Biochemist: The target is a sulfurtransferase TusA family protein: MIDDTLDCTGLMCPMPIVKLAKKMKEMESGKVLELVADDVGSKEDVPAWCNRTGNELVDQKEEGGKFIYYVKKK

The starting binder is an antibody Fv: VH: EVQLVESGGGLVQPGGSLRLSCAASGFTILYYLIHWVRQAPGKGLEWVARILPFVGLTRYADSVKGRFTISADTSKNTAYLQMNSLRAEDTAVYYCAKDPYGSGENDEDVWGQGTLVTVSS VL: DIQMTQSPSSLSASVGDRVTITCRASQDLSFSYRNYLAWYQQKPGKAPKLLIYWASKLASGVPSRFSGSGSGTDFTLTISSLQPEDFATYYCQQYYYYPITFGQGTKVEIK

Modelled complex:
Amino acid sequence: MIDDTLDCTGLMCPMPIVKLAKKMKEMESGKVLELVADDVGSKEDVPAWCNRTGNELVDQKEEGGKFIYYVKKK
Amino acid sequence: EVQLVESGGGLVQPGGSLRLSCAASGFTILYYLIHWVRQAPGKGLEWVARILPFVGLTRYADSVKGRFTISADTSKNTAYLQMNSLRAEDTAVYYCAKDPYGSGENDEDVWGQGTLVTVSS
Amino acid sequence: DIQMTQSPSSLSASVGDRVTITCRASQDLSFSYRNYLAWYQQKPGKAPKLLIYWASKLASGVPSRFSGSGSGTDFTLTISSLQPEDFATYYCQQYYYYPITFGQGTKVEIK
Repeated sequence: MIDDTLDCTGLMCPMPIVKLAKKMKEMESGKVLELVADDVGSKEDVPAWCNRTGNELVDQKEEGGKFIYYVKKK
Repeated sequence: EVQLVESGGGLVQPGGSLRLSCAASGFTILYYLIHWVRQAPGKGLEWVARILPFVGLTRYADSVKGRFTISADTSKNTAYLQMNSLRAEDTAVYYCAKDPYGSGENDEDVWGQGTLVTVSS
Repeated sequence: DIQMTQSPSSLSASVGDRVTITCRASQDLSFSYRNYLAWYQQKPGKAPKLLIYWASKLASGVPSRFSGSGSGTDFTLTISSLQPEDFATYYCQQYYYYPITFGQGTKVEIK
């Protein structure tokens, strides 16, 4: 179940991570954010950010030249 | 004026330590990737490390992992490179640089002037 | 790690010449229509200066005689009419995966 979407297409590292971090401050525990990015740097940085902060990377997929991450607020 | 200024270079013996500073002015480092890139005398460029200060995410070249630590103090608008267990092959000019192509408002390619680190007995 | 190989290592040229420098990556640098390749110029005693990013996009303030082309693994920097201030060393750089890696450099010297 997806509770909100954050579209970071057209943005490069580090902007998807900056926007992800800011958005997560607003979200309630247990809610799931869909993050969409098309910068290859996100593949390493999104999982690293989740691991560092304790937020859960529930799923990810690559589709149509985009990366889609599902991040659950701890 | 957007500027990066490195400091802290010098002569040090093998096994010694040194701390480099990268002081920024004209922009806040908080939302930018700050890199360290080094160049041995007469040689090419070698990326060393980078940090995203906003979230504290770091990356290191394999040649320096476990020996070097990149950090940032956003209240001083300064990044640092702590270099421990220095070796002769770490001898280089060390540059700090702001990533120009992912930043948004400030597209400018910014490098400091470099600071020389010499590791020699 | 992605290895970057430049050719030639050095060249001699005259003012007004057309100069080409090539860069080969050990793996594909493309994703979603972008090529994660940059070109830098460096003069003795100075920091590198960005010329080209995204393989072909001219950085701000860089003269139009510089151009970049190529995709995937093979890239070219061209200087259409060499000027006295263009004698320098040129580096390609990939930013597709960490660690960021540079080519070994191409020194452009006056003939």

Where do they meet?

Structural biologist: Numbering each chain sequentially, the heavy chain covers target M12 to K22 and a helical face bearing E44, D45, A48, W49 and R52. The light chain mainly meets target D38 to V40, G65 and F67. All structures here are predictions, and effects on binding are judged by scoring their interfaces, not by measurement.

Biochemist: What happens with heavy-chain G56Q and light-chain S32E, Y36M and Y96W?

Structural biologist: That candidate is inferior by the score. Heavy-chain Q56 and light-chain E32 add packing against target R52 and G65 respectively, and light-chain W96 still meets target V40. However, methionine loses light-chain Y36's hydrogen bonds to target D39 and the V40 backbone, which may outweigh those gains.

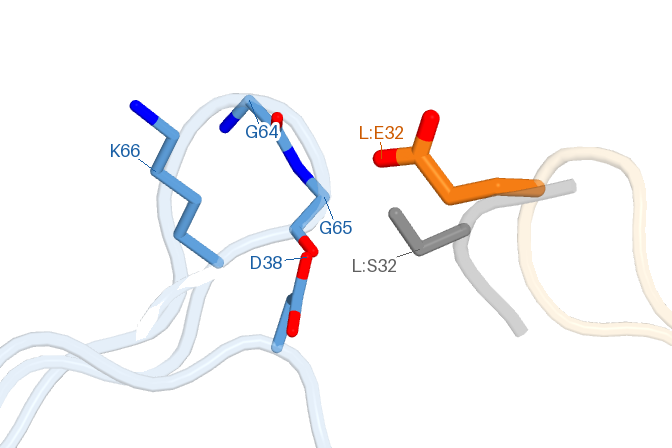
Light-chain S32E is shown with the old side chain gray, the new one orange, and target D38, G65 and K66 blue. Only one of the repeated predictions is pictured each time, with dashes for its possible hydrogen bonds; the description keeps to bonds found in a majority of the models.

Biochemist: And heavy-chain F54Y and G102W with light-chain Y97W?

Structural biologist: They are predicted to be neutral. Heavy-chain Y54 adds a hydrogen bond to target K25, heavy-chain W102 rests against target M12, and light-chain W97 hydrogen-bonds to target E44. Extra contacts bring no clear advantage, so the starting design remains the parent sequence, the best so far.

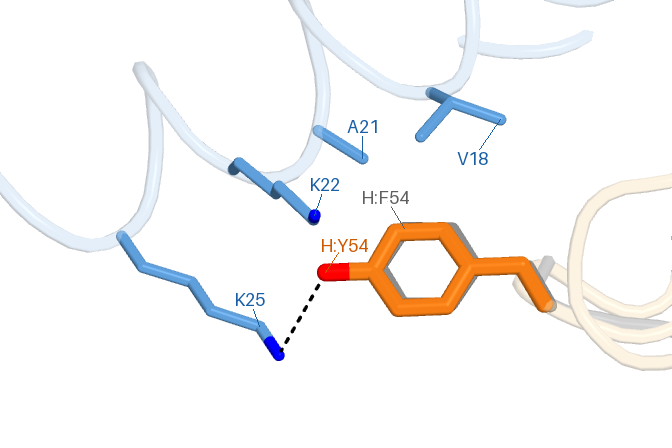
Heavy-chain F54Y is shown beside target V18, A21, K22 and K25.

Biochemist: What about heavy-chain L52D with light-chain Y95D?

Structural biologist: The pair is far inferior by the score, with no reliably modelled complex. Light-chain Y95 has no stable target contact, but heavy-chain L52 in CDR-H2 lies against target P14 and I17. Burying a carboxylate on that nonpolar patch is plausibly costly.

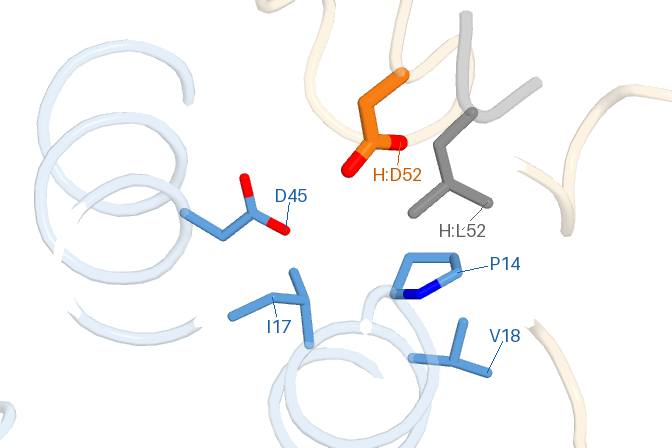
Heavy-chain L52D is shown near target P14, I17 and V18.

Biochemist: How do heavy-chain Y31F, L57E and G102L fare with light-chain F31E?

Structural biologist: They are predicted to be strongly deleterious, leaving the binding geometry uncertain. In the parent sequence, heavy-chain L57 covers target A48 and W49, while light-chain F31 touches target D38, E62, G65 and F67. Both glutamates may sacrifice packing and meet repulsion from nearby acids.

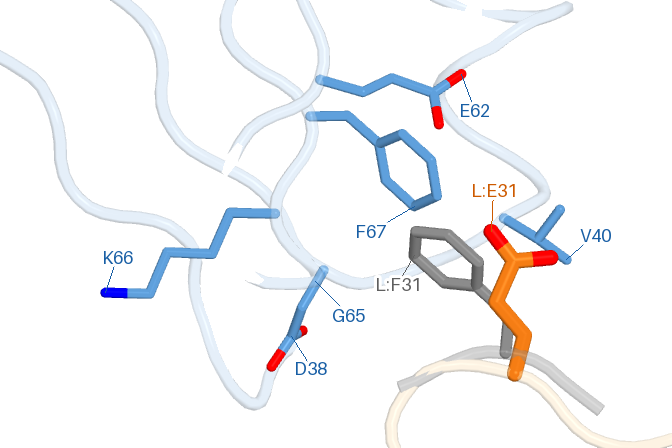
Light-chain F31E is shown among target D38, E62, G65 and F67.

Biochemist: Suppose heavy-chain L57Y accompanies light-chain Y36N?

Structural biologist: By the score, that is far inferior, and its placement is unreliable. Tyrosine may crowd target A48 and W49, while asparagine may be too short to reach target D39 and V40.

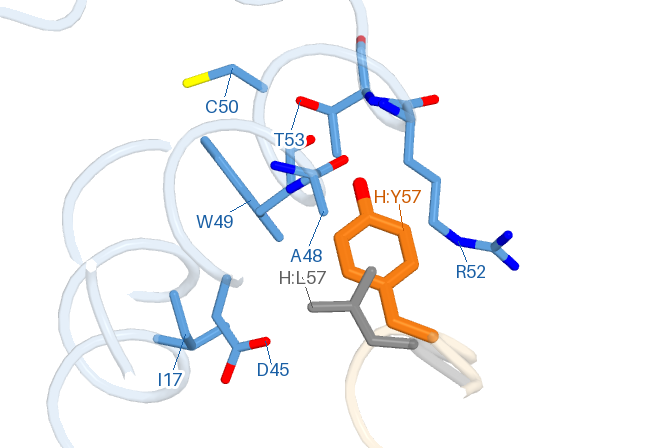
Heavy-chain L57Y is overlaid on the parent sequence's pose near target A48, W49 and R52.

Biochemist: What of heavy-chain L57E with light-chain F31L, Y36S and Y97R?

Structural biologist: This candidate is predicted to be strongly deleterious too. Its contacts cannot be trusted, but it removes both CDR-L1 rings facing target D38 to V40 and puts a charge by target W49. Either could contribute.

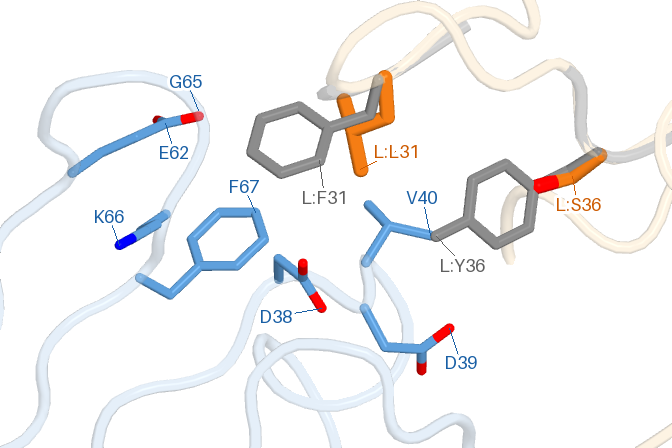
Light-chain F31L and Y36S are overlaid on the parent sequence's pose beside target D38, D39, V40 and F67.

Biochemist: And light-chain F31H with S32N?

Structural biologist: That pair is superior by the score and enters the parent sequence. Histidine keeps a ring against target G65 and F67, trades D38 and E62 for V40, and hydrogen-bonds to the G65 backbone. Asparagine retains serine's bond to that backbone and adds packing. Polar side chains seem to suit this accessible backbone, though neither replacement is tested alone.

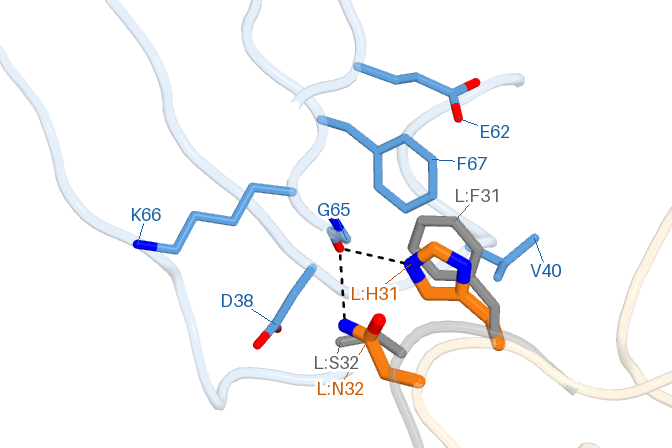
Light-chain F31H and S32N are shown with target V40, G65 and F67.

Biochemist: What follows from heavy-chain Y31F with light-chain Y96V and Y97G?

Structural biologist: The combination is predicted to be deleterious. Phenylalanine still meets target V18 and K22, and valine still meets target V40. Glycine loses a glancing contact with target E44, and light-chain N32 disengages from target G65, suggesting that trimming CDR-L3 disturbs neighbouring CDR-L1.

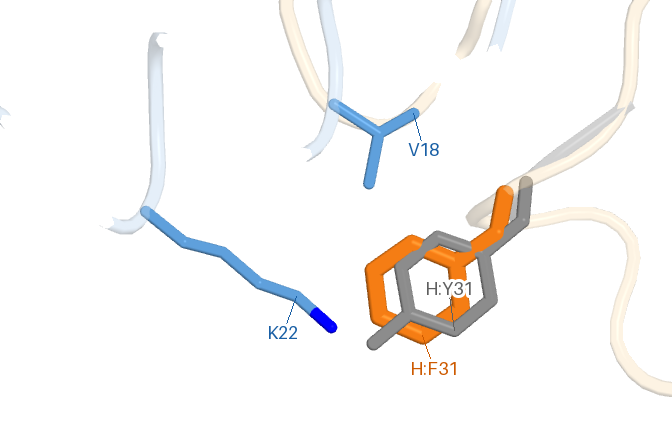
Heavy-chain Y31F is shown beside target V18 and K22.

Biochemist: How about heavy-chain F54Y, L57V and S103T with light-chain N32D?

Structural biologist: It is far inferior by the score. Tyrosine again hydrogen-bonds to target K25, but valine loosens contact with target D45 and A48, and threonine only grazes target M15. Light-chain D32 loses target G65 and sits near target D38, where like charges probably repel.

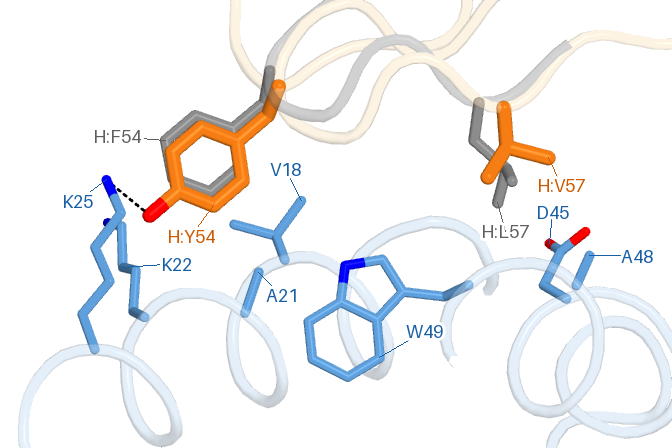
Heavy-chain F54Y and L57V are shown with target K22, K25, D45 and A48.

Biochemist: And light-chain H31V, N32E, Y96V and Y98N?

Structural biologist: Together they are predicted to be strongly deleterious. Light-chain positions 31 and 32 retain some packing but lose their hydrogen bonds to target G65. Light-chain Y36 also loses its bond to target D39, and heavy-chain R59 its bond to the target E44 backbone. Added heavy-chain packing apparently cannot compensate.

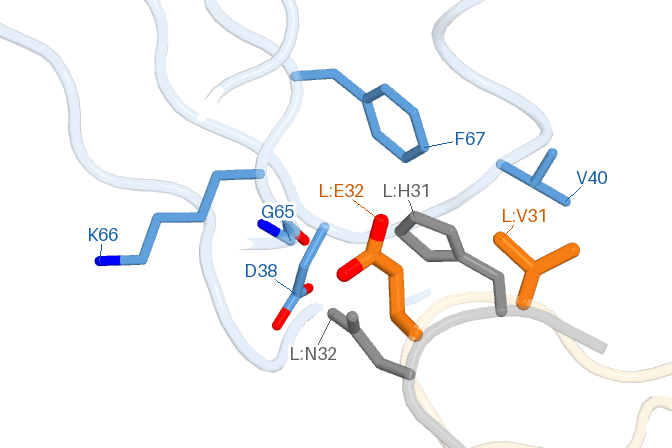
Light-chain H31V and N32E are shown near target V40, G65 and F67.

Biochemist: What does heavy-chain L57K do alongside light-chain H31N, N32R and Y36W?

Structural biologist: The score rates that far inferior, and no dependable complex emerges. Positive charges might seem suited to target D45 and D38, but these replacements risk the existing fit at target A48 and G65. Tryptophan also lacks tyrosine's hydroxyl. The cause remains unresolved.

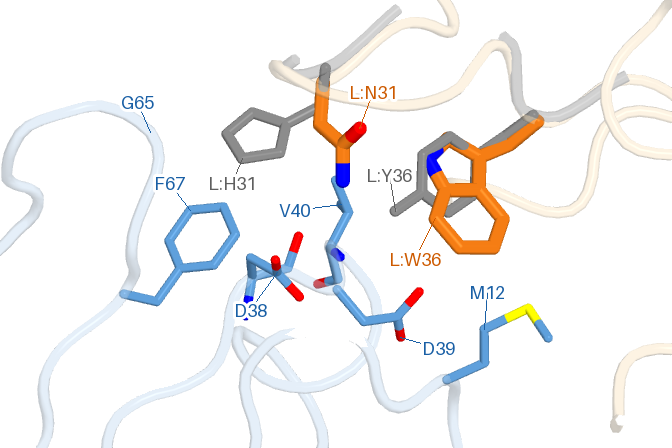
Light-chain Y36W and H31N are overlaid on the parent sequence's pose near target D39, V40 and G65.

Biochemist: What about heavy-chain S103D with light-chain Y36F?

Structural biologist: They are predicted to be strongly deleterious. Aspartate keeps contact with target M15 and phenylalanine with target V40, but tyrosine's hydrogen bonds to target D39 and V40 disappear. Light-chain N32 also switches its bond from target G65 to D38. The missing hydroxyl is a likely cause, although the new charge may contribute.

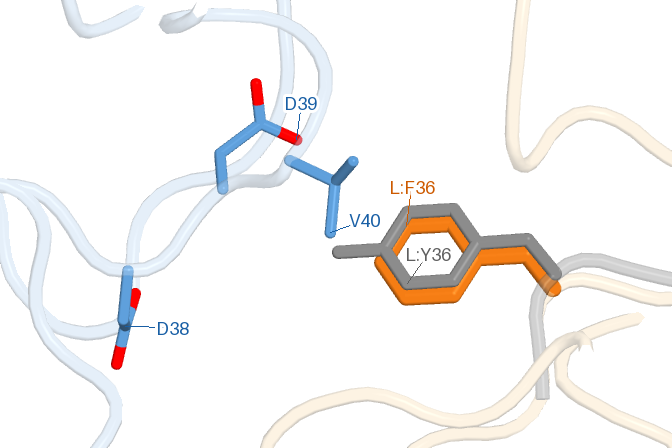
Light-chain Y36F is shown with target D38, D39 and V40.

Biochemist: And heavy-chain Y31F, L52D, V55Y and G56I?

Structural biologist: This candidate is far inferior by the score and cannot be placed with confidence. Aspartate again replaces the leucine facing target P14 and I17, while larger side chains may distort CDR-H2 beside target W49 and R52.

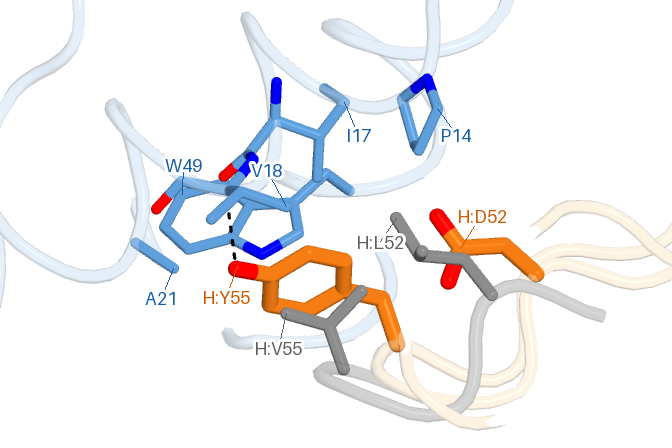
Heavy-chain V55Y and L52D are shown near target P14, I17 and W49.

Biochemist: How do heavy-chain L30D, D99S and Y101Q fare?

Structural biologist: They are predicted to be beneficial and join the parent sequence. Heavy-chain position 30 has no lasting target contact either way, serine loses a faint touch on target C13, and glutamine only brushes target M12 and C13, where tyrosine lay against M12. These contacts do not explain the gain.

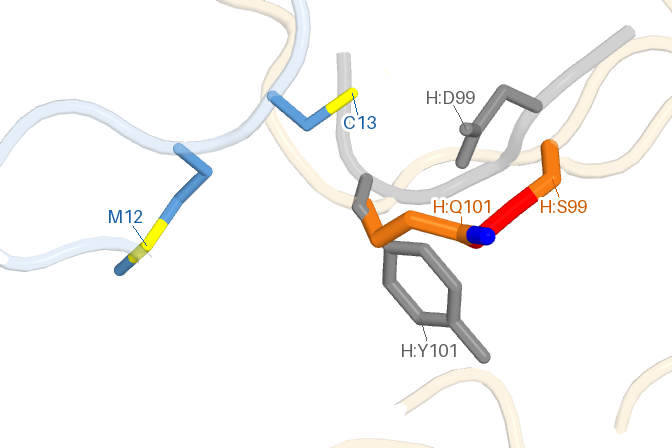
Heavy-chain Y101Q and D99S are shown beside target M12 and C13.

Biochemist: What happens with heavy-chain R50V, L57F and R59Q?

Structural biologist: The result is far inferior by the score, without a trustworthy arrangement. In the parent sequence, both arginines form salt bridges with target D45, and heavy-chain R59 also pairs with target E44. Losing that charge complementarity probably hurts, and phenylalanine may crowd target A48.

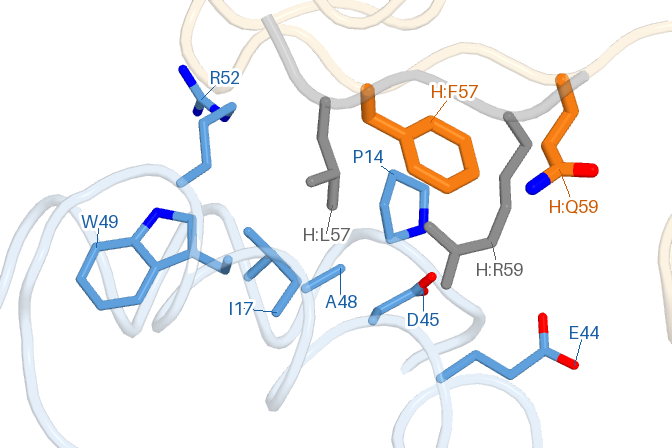
Heavy-chain L57F and R59Q are shown with target E44, D45, A48 and W49.

Biochemist: And heavy-chain F54V with G102I?

Structural biologist: That is predicted to be deleterious. Valine loses the ring's contacts with target A21 and K22, presumably for lack of reach. Isoleucine only skims target M12, whereas glycine lies lightly along M12 to M15.

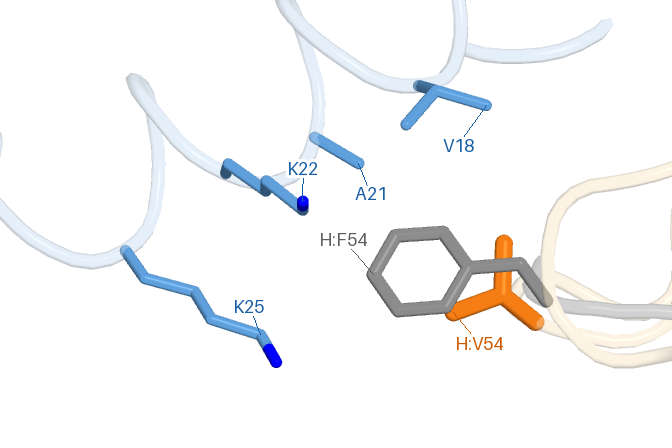
Heavy-chain F54V is shown near target V18, A21 and K22.

Biochemist: What of heavy-chain S103K, E105G and E108L with light-chain Y98F?

Structural biologist: This candidate is superior by the score and becomes the parent sequence. Light-chain F98 settles against target E44 and hydrogen-bonds to it through its own backbone, where tyrosine made only slight contact. Heavy-chain G56 gains a backbone bond to target R52, and heavy-chain Q101 meets target M15. The CDR-H3 replacements hardly touch the target, though shedding negative charge may suit this acidic site. No single replacement can take the credit.

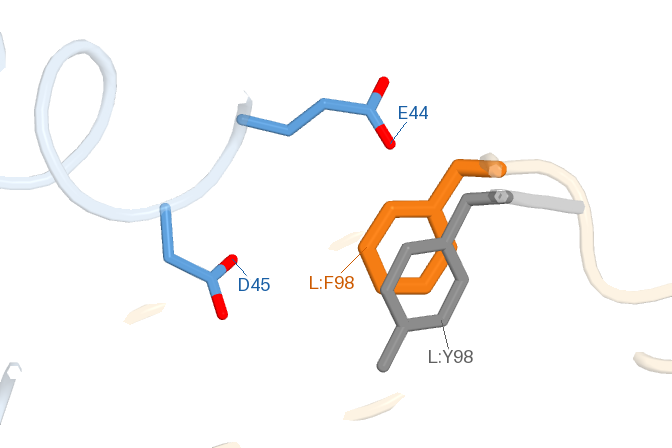
Light-chain Y98F is shown beside target E44 and D45.

Biochemist: How about heavy-chain P100G, Q101Y, N106Y and L108F?

Structural biologist: They are predicted to be deleterious, so the parent sequence stays. Heavy-chain Y101 keeps contact with target M15, and the other new rings add no packing. Despite a new backbone bond to target C13, heavy-chain L33 and F54 lose target C13 and V18 respectively, and light-chain F98 loses its bond to target E44. Exchanging proline for glycine may loosen CDR-H3.

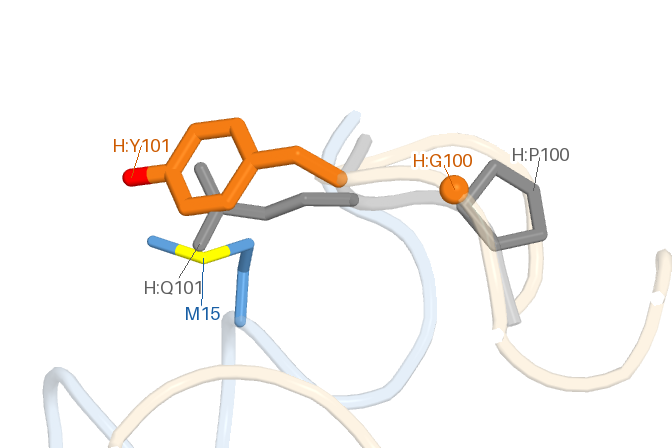
Heavy-chain Q101Y and P100G are shown with target M15.

Biochemist: Which design is best overall?

Structural biologist: It carries heavy-chain L30D, D99S, Y101Q, S103K, E105G and E108L with light-chain F31H, S32N and Y98F. It is far superior to the start by the score, with a confidently predicted interface: VH: EVQLVESGGGLVQPGGSLRLSCAASGFTIDYYLIHWVRQAPGKGLEWVARILPFVGLTRYADSVKGRFTISADTSKNTAYLQMNSLRAEDTAVYYCAKSPQGKGGNDLDVWGQGTLVTVSS VL: DIQMTQSPSSLSASVGDRVTITCRASQDLSHNYRNYLAWYQQKPGKAPKLLIYWASKLASGVPSRFSGSGSGTDFTLTISSLQPEDFATYYCQQYYYFPITFGQGTKVEIK

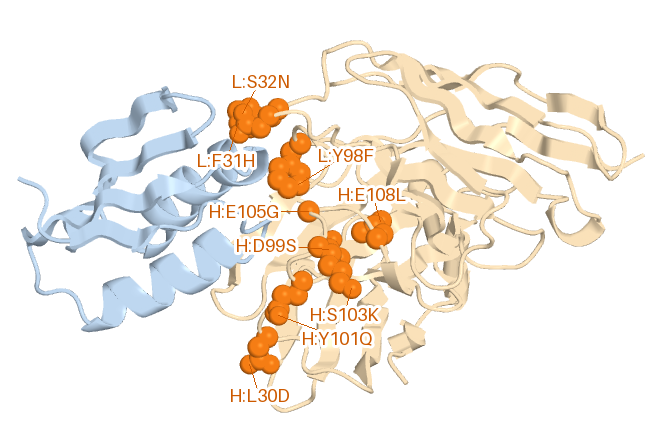
The whole final complex shows the target pale blue, the binder pale orange, and side chains that differ from the start as orange spheres.

Biochemist: So what does this target want from a binder?

Structural biologist: The predictions favor nonpolar packing bordered by well-placed polar groups, although grouped replacements make each position's role an inference. On the heavy chain, that means leucine at 52 against target P14 and I17, an aromatic ring at 54 by target V18 and K22, leucine at 57 against target A48, and arginines at 50 and 59 facing the acidic target pair E44 and D45.

On the light chain, they favor tyrosine at 36 for hydrogen bonds to target D39 and V40, histidine at 31 and asparagine at 32 for the target G65 backbone, and phenylalanine at 98 beside target E44. They argue against burying charge at heavy-chain 52 or 57, resizing heavy-chain L57, removing those arginines, placing acids near target D38, or giving up the light-chain Y36 hydroxyl.